A tyrosine on a strand, offering both an aromatic face and a hydroxyl, stands out at the site considered here, on a carboxypeptidase regulatory-like domain-containing protein from Alcaligenaceae. The binder is a nanobody. All structures and outcomes below are computed predictions, and none comes from an assay.

Target: MMKTIRFRRSLAAMLVFGAGLSVAYADMPPVQQQGNVQFVTGGVGLDESTSMKAAEKDYSLSMVFAKRRDGQNDYTADVPVTITDSKGATVLQTTTGGPYLLVKLPPGTYKITATYDGKAMTRQATVSKGSHDRLGFEW

Starting nanobody: EVQLVESGGGLVQPGGSLTLSCAASGFTFSDYAMAWYRQAPGKKRELVAFITDDGYVFYMDSVKGRFTISRDNAKNSVYLQMNSLRAEDTAVYYCAASPVGSPAPSWGQGTLVTVSS

Predicted structure:
Amino acid sequence: MMKTIRFRRSLAAMLVFGAGLSVAYADMPPVQQQGNVQFVTGGVGLDESTSMKAAEKDYSLSMVFAKRRDGQNDYTADVPVTITDSKGATVLQTTTGGPYLLVKLPPGTYKITATYDGKAMTRQATVSKGSHDRLGFEW
Amino acid sequence: EVQLVESGGGLVQPGGSLTLSCAASGFTFSDYAMAWYRQAPGKKRELVAFITDDGYVFYMDSVKGRFTISRDNAKNSVYLQMNSLRAEDTAVYYCAASPVGSPAPSWGQGTLVTVSS
């Protein structure tokens, strides 16, 4: 009776914390964290892709993942990605939720390895204070 | 004011081809992704394909290998080449853009594609 209202209130409270951190972009995937690294992955669909492209300026490093098909770069997902620092320590290991992966990294040099269809590709990125870099991974 | 004008729809037999065009104005076309959606009678509008400002593409599974999206930034135009058309492709096709800061896409008027014997 009265307790059914509390269950709905509890569910609503769970939603508020996630939404309160999102500003400026209407259709962004949730911000995730691994250790000290904040990241977002997704970008399937016109609205989410547009929002993530616009959000790239707020991240140190943005990555775009595509499969080559008929002379075009066809967006893809489910790409395992590992980022290591200059000492070889893993700072992020995740699987993409769409064609974009946006990562906040402190200044430094990083190695990024992404694997699609059994083919690994490695890129290096140097992050400077206040900069952002964009890397393409096309298979 | 954003304006999107679709053209190229018509009646075609199964297995046939059509090219849809969309002329865009009222925004900096080269900065934004463009999309094609379609809506069949009694169905929800669904994403068919989109192309980013720098040429990355996405297709719904049922059209992969049959449809090709492209853009010409010099003509402020986006295209959908539709090959091997099936009856299930019958719909009104809409061109769409989602300029940054907008909660909803801008839509064209639509162009009807009918695939029928």
């Amino acid at each position: 009776m009265m307790k059914t209202i509390r269950f709905r209130r509890s569910l609503a409270a769970m939603l508020v914390f996630g939404a309160g951190l999102s500003v400026a972009y209407a259709d962004m995937p949730p911000v995730q964290q691994q250790g000290n690294v904040q990241f977002v992955t997704g970008g399937v669909g016109l609205d989410e892709s547009t929002s993530m492209k616009a959000a790239e300026k707020d991240y140190s490093l943005s990555m775009v993942f595509a499969k080559r098909r008929d002379g075009q770069n066809d967006y893809t997902a489910d790409v395992p990605v590992t980022i290591t620092d200059s000492k070889g320590a893993t700072v992020l290991q995740t699987t993409t939720g769409g064609p974009y992966l946006l990562v906040k990294l402190p200044p430094g040099t990083y190695k990024i390895t992404a694997t699609y269809d059994g083919k690994a590709m490695t890129r290096q990125a140097t992050v400077s204070k206040g900069s952002h870099d964009r890397l393409g991974f096309e298979w | 004011e954003v304006q999107l004008v679709e053209s190229g729809g018509g009646l075609v037999q199964p297995g046939g081809s059509l090219t849809l065009s969309c002329a865009a104005s009222g925004f900096t076309f080269s900065d934004y992704a463009m999309a094609w959606y379609r809506q069949a009678p009694g169905k929800k509008r669904e994403l068919v394909a989109f192309i980013t400002d720098d040429g990355y593409v996405f297709y719904m599974d049922s059209v992969k290998g049959r449809f090709t999206i492209s853009r010409d930034n010099a003509k402020n135009s986006v295209y959908l080449q539709m090959n091997s058309l099936r009856a299930e492709d019958t719909a009104v096709y809409y061109c769409a853009a989602s300029p940054v800061g907008s909660p909803a896409p801008s839509w064209g008027q639509g162009t009807l594609v009918t695939v029928s014997s």

Numbering runs sequentially along each chain, with no antibody scheme. Each step mutates the template, meaning the best nanobody so far.

Step 1. What is the predicted binding outcome of V57N in CDR2 together with S98Y in CDR3?

Result: A reduction. A branched hydrocarbon becomes a polar amide, and a small side chain becomes a bulky ring. Neither the start nor the variant docks convincingly, and the two effects cannot be separated.

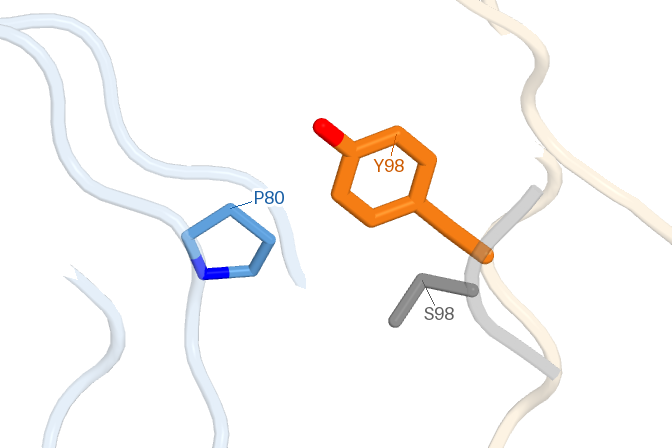
S98Y near target P80, with the old binder laid onto the new pose; old side chains are gray, new ones orange and target residues blue. Here and below, any dashes link polar atoms that lie close in one sampled model; the description keeps to bonds found in a majority of the models.

Step 2. Is Y59F, in CDR2, bad news for predicted binding?

Result: Yes, it is bad news. The mutation keeps the ring and removes only its hydroxyl. That suggests the hydroxyl is useful, although neither model is reliable enough to identify a partner.

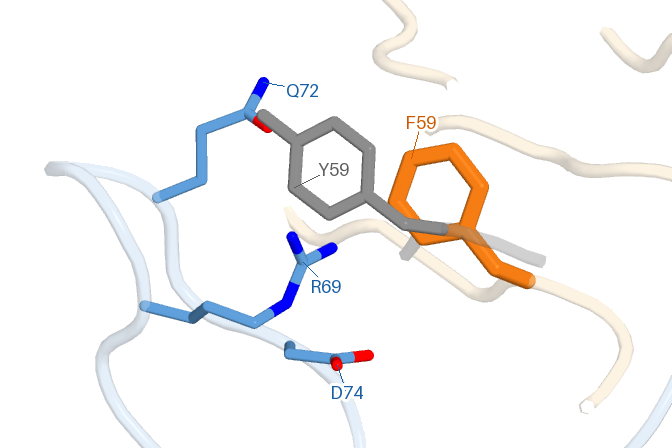
Y59F with target R69, Q72 and D74.

Step 3. Statement: Y56Q, in CDR2, would impair recognition of the target. True?

Result: True, recognition is predicted to suffer. Glutamine can still form hydrogen bonds but lacks tyrosine's broad, flat surface. With the binder's placement uncertain, any lost packing is conjecture.

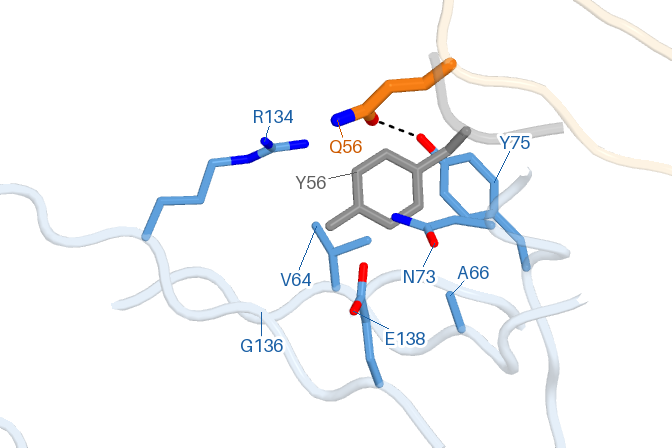
Y56Q among target residues including V64, A66, Y75 and E138.

Step 4. Does V57M, in CDR2, hurt or help modelled binding?

Result: It hurts. Methionine is also hydrophobic, but longer, more flexible and unbranched. Valine's shape may therefore matter, though there are no trustworthy contacts to confirm this.

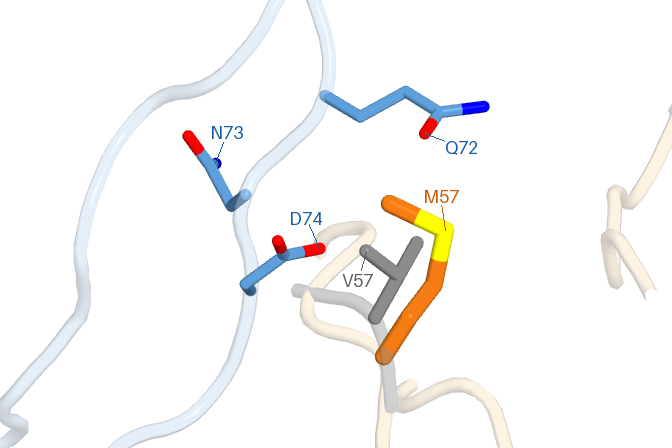
V57M beside target Q72, N73 and D74.

Step 5. Relative to the template, is the CDR2 variant F58E expected to bind more tightly or more loosely?

Result: More loosely. A hydrophobic ring gives way to a negative charge. Neither version settles into a dependable position on the target, so the cause remains open.

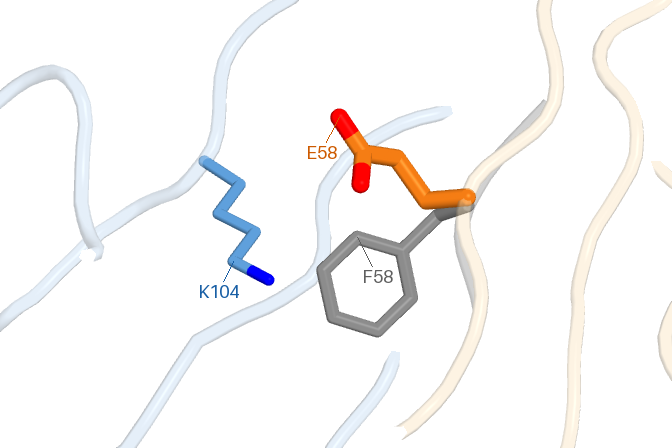
F58E near target K104, with the old binder laid onto the new pose.

Step 6. What does A35M, in CDR1, do to computed binding?

Result: It reduces it. Methionine needs much more room than alanine, so crowding is possible, but the modelled complexes are too uncertain to show it.

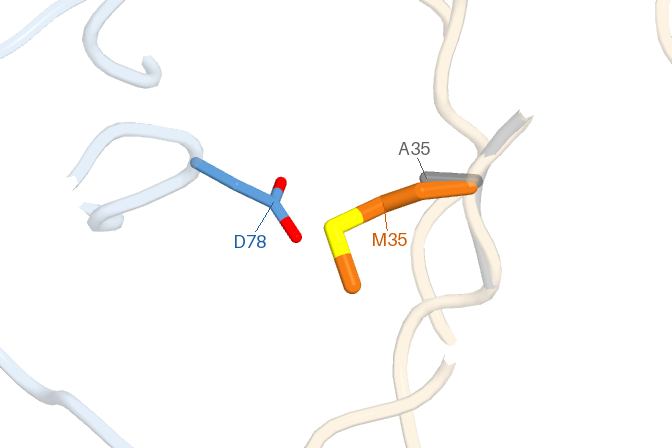
A35M near target D78, with the old binder superposed on the new pose.

Step 7. Is pairing D54R in CDR2 with A96Q in CDR3 bad news for binding?

Result: Yes, predicted binding weakens. One mutation reverses a charge, and the other adds polar bulk. No reliable contacts distinguish their effects, and the starting design remains the template.

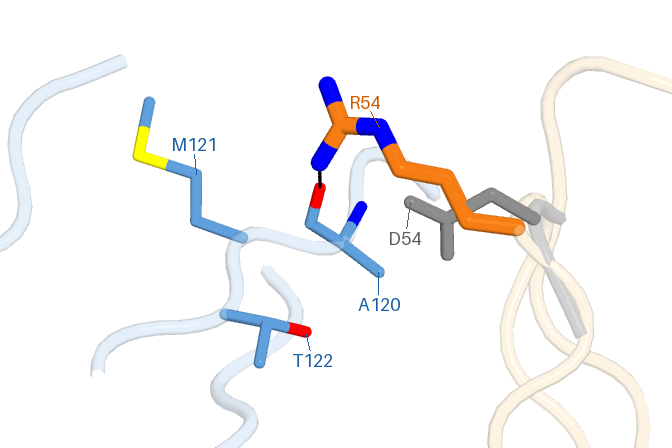
D54R near target A120, M121 and T122, with the old binder laid onto the new pose.

Step 8. Statement: A97M with P105K, both in CDR3, would impair recognition. True?

Result: Not true; predicted recognition improves greatly. The nanobody now takes a well-defined position, with its K105 forming a salt bridge to D47 on a target helix. Binder M97 has no consistent contact with the target, but it might support the loop from within, and removing proline may also free the backbone. Neither mutation is tested alone, so the credit belongs to the pair. Both enter the template.

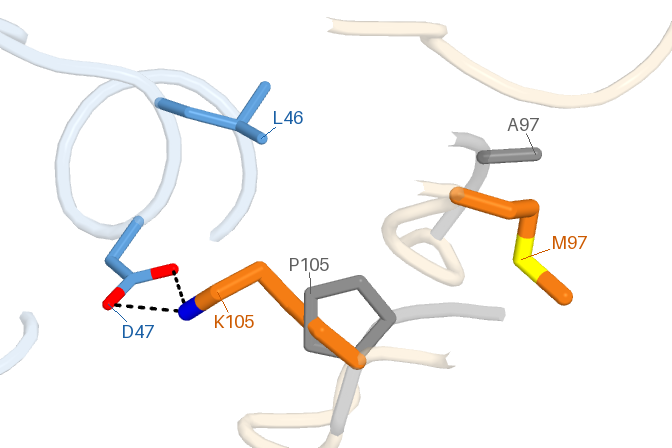
P105K and A97M with target L46 and D47.

Step 9. Does combining Y56N and V57N, in CDR2, hurt or help predicted binding?

Result: It hurts badly. In the template, Y56 rests against target V64, A66, N73 and Y75 and hydrogen-bonds to E138. Binder V57 lies against target Q72 and D74, while its backbone pairs with those of N73 and Y75. With the asparagines, the complex is no longer well defined. Asparagine offers little hydrophobic surface and is a poor strand former, so both packing and pairing may suffer.

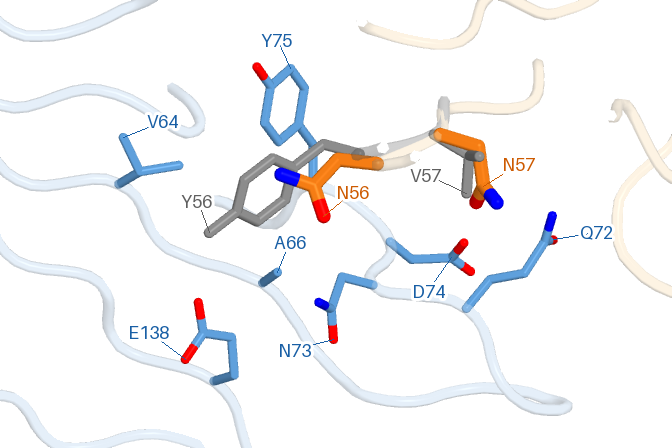
Y56N and V57N, laid onto the earlier design's pose, with target V64, A66, Q72 to Y75 and E138.

Step 10. Relative to the template, is the CDR2 variant D54E a tighter or a looser predicted binder?

Result: Tighter. Both acids form salt bridges with target K53 and R134, so the partners alone do not explain the gain. Glutamate's extra methylene plausibly lets it reach these positive charges with less strain. E54 joins M97 and K105 in the template.

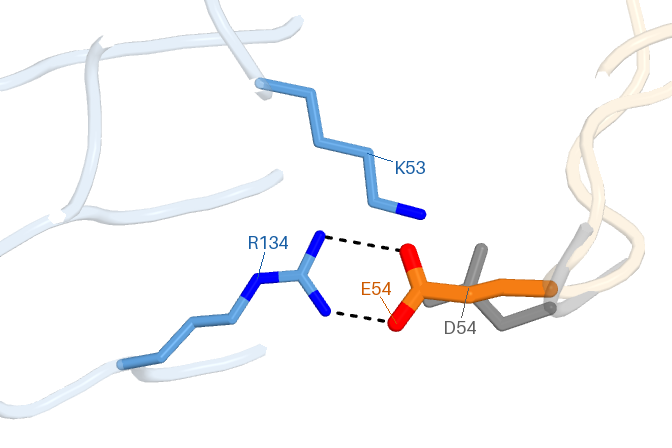
D54E with target K53 and R134.

Step 11. What is the computed binding outcome of Y56L, in CDR2?

Result: A reduction. Leucine still meets target A66, N73 and Y75, and adds target D74 and P99, but loses V64 and the hydrogen bond to E138. Elsewhere, target L46 trades binder F50 for A35, and target Y75 trades binder T52 for F58. Given that glutamine also fares worse here, the position appears to favor tyrosine's combination of ring and polar tip.

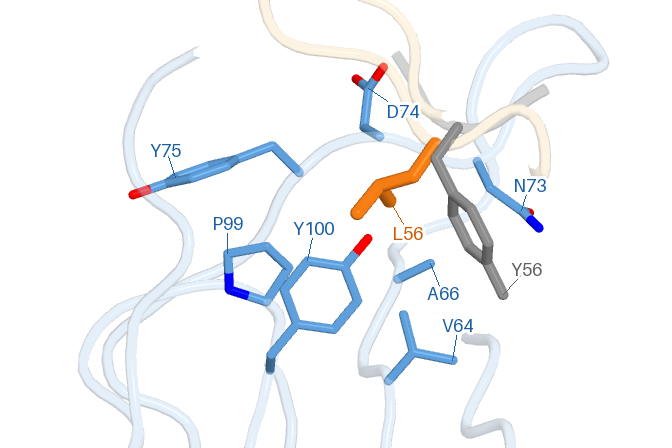
Y56L among target residues including V64, A66, Y75 and P99.

Step 12. Is A33L in CDR1 with G101D in CDR3 bad news for binding?

Result: Yes, modelled binding declines. Binder A33 only grazes target L46, whereas leucine sits firmly against it. Binder position 101 just brushes target A24 before and after. These contacts do not explain the decline; leucine's bulk, the added charge or the loss of glycine's flexibility could each contribute.

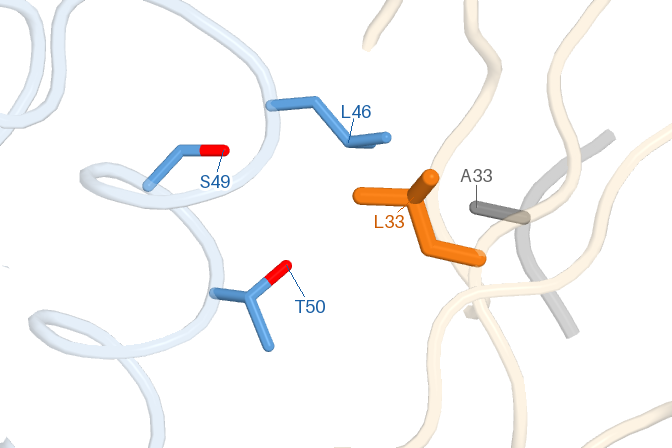
A33L with target L46, S49 and T50.

Step 13. Statement: V57L, in CDR2, would impair recognition. True?

Result: True, recognition is expected to weaken. Leucine keeps the packing against target Q72 and D74 and the backbone pairing with N73 and Y75. However, target Q72 loses its hydrogen bond with binder Y59 and its backbone hydrogen bond with binder I69. Since methionine also does worse, compact valine, branched close to the backbone, probably fits this strand with less disturbance to its neighbors.

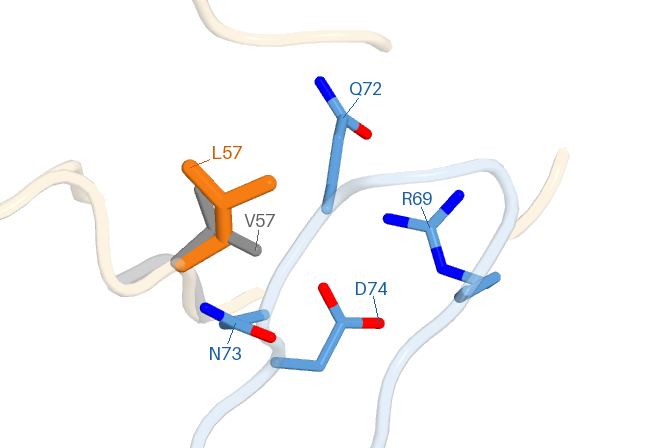
V57L with target R69, Q72, N73 and D74.

Step 14. Does F50W, in CDR2, hurt or help computed binding?

Result: It hurts greatly. Binder F50 nestles against target G45, L46 and Y75. Tryptophan keeps G45 but exchanges the others for V44 and S49. Binder A35 gains contact with target L46, and binder S98 with target T50, without making up the loss. The larger ring seems unable to fit where phenylalanine links the target's helix and strand.

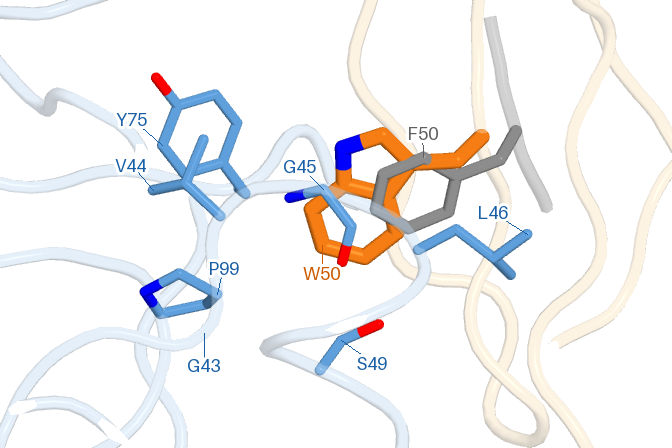
F50W among target residues including V44, G45, L46, S49 and Y75.

Step 15. Relative to the template, is the CDR3 variant A104F predicted to be tighter or looser?

Result: Far looser. Binder A104 has no persistent contact with the target, yet phenylalanine here leaves the docking uncertain. No lost contact of alanine accounts for this. The ring may distort the loop that presents neighboring K105.

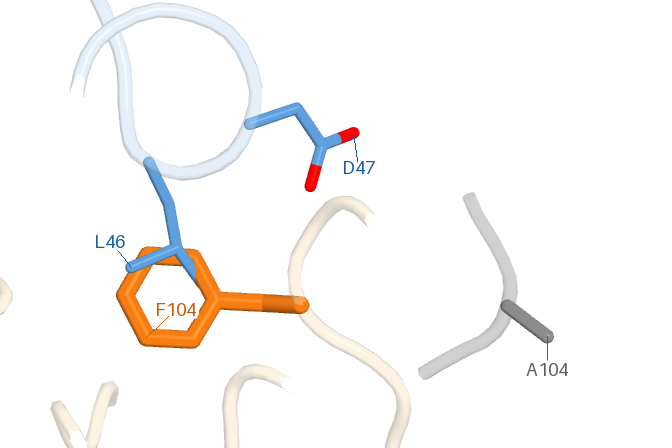
A104F, laid onto the earlier design's pose, with target L46 and D47.

The best design is the template from step 10, carrying D54E, A97M and P105K. It is predicted to bind far better than the start, through a confidently modelled interface.

Final nanobody: EVQLVESGGGLVQPGGSLTLSCAASGFTFSDYAMAWYRQAPGKKRELVAFITDEGYVFYMDSVKGRFTISRDNAKNSVYLQMNSLRAEDTAVYYCAMSPVGSPAKSWGQGTLVTVSS

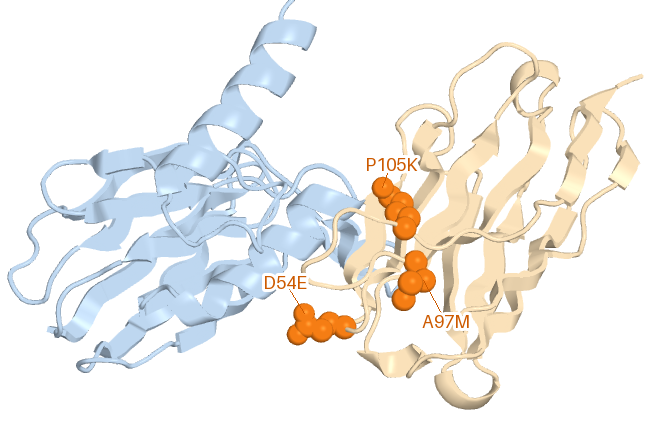
The whole final complex, with the target pale blue, the binder pale orange and the side chains of D54E, A97M and P105K as orange spheres.

The predictions favor a binder that covers target L46 and Y75 with closely fitted side chains. Binder F50 touches both, Y37, S98 and K105 surround target L46, and T52 and Y56 meet target Y75. Along the target's strand, the preferred binder residues are tyrosine at 56 for packing and a hydrogen bond, valine at 57 where the backbones pair, and tyrosine at 59 to reach target Q72.

Around this core, the predictions favor complementary charges: binder D53 and E54 facing target K53, with E54 also reaching target R134, and binder K105, introduced alongside M97, facing target D47. They disfavor removing the ring at binder position 56 or the hydroxyl at 59, placing glutamate at 58, and adding bulk at 35, 50, 57 or 104, even when the larger side chain brings new contacts.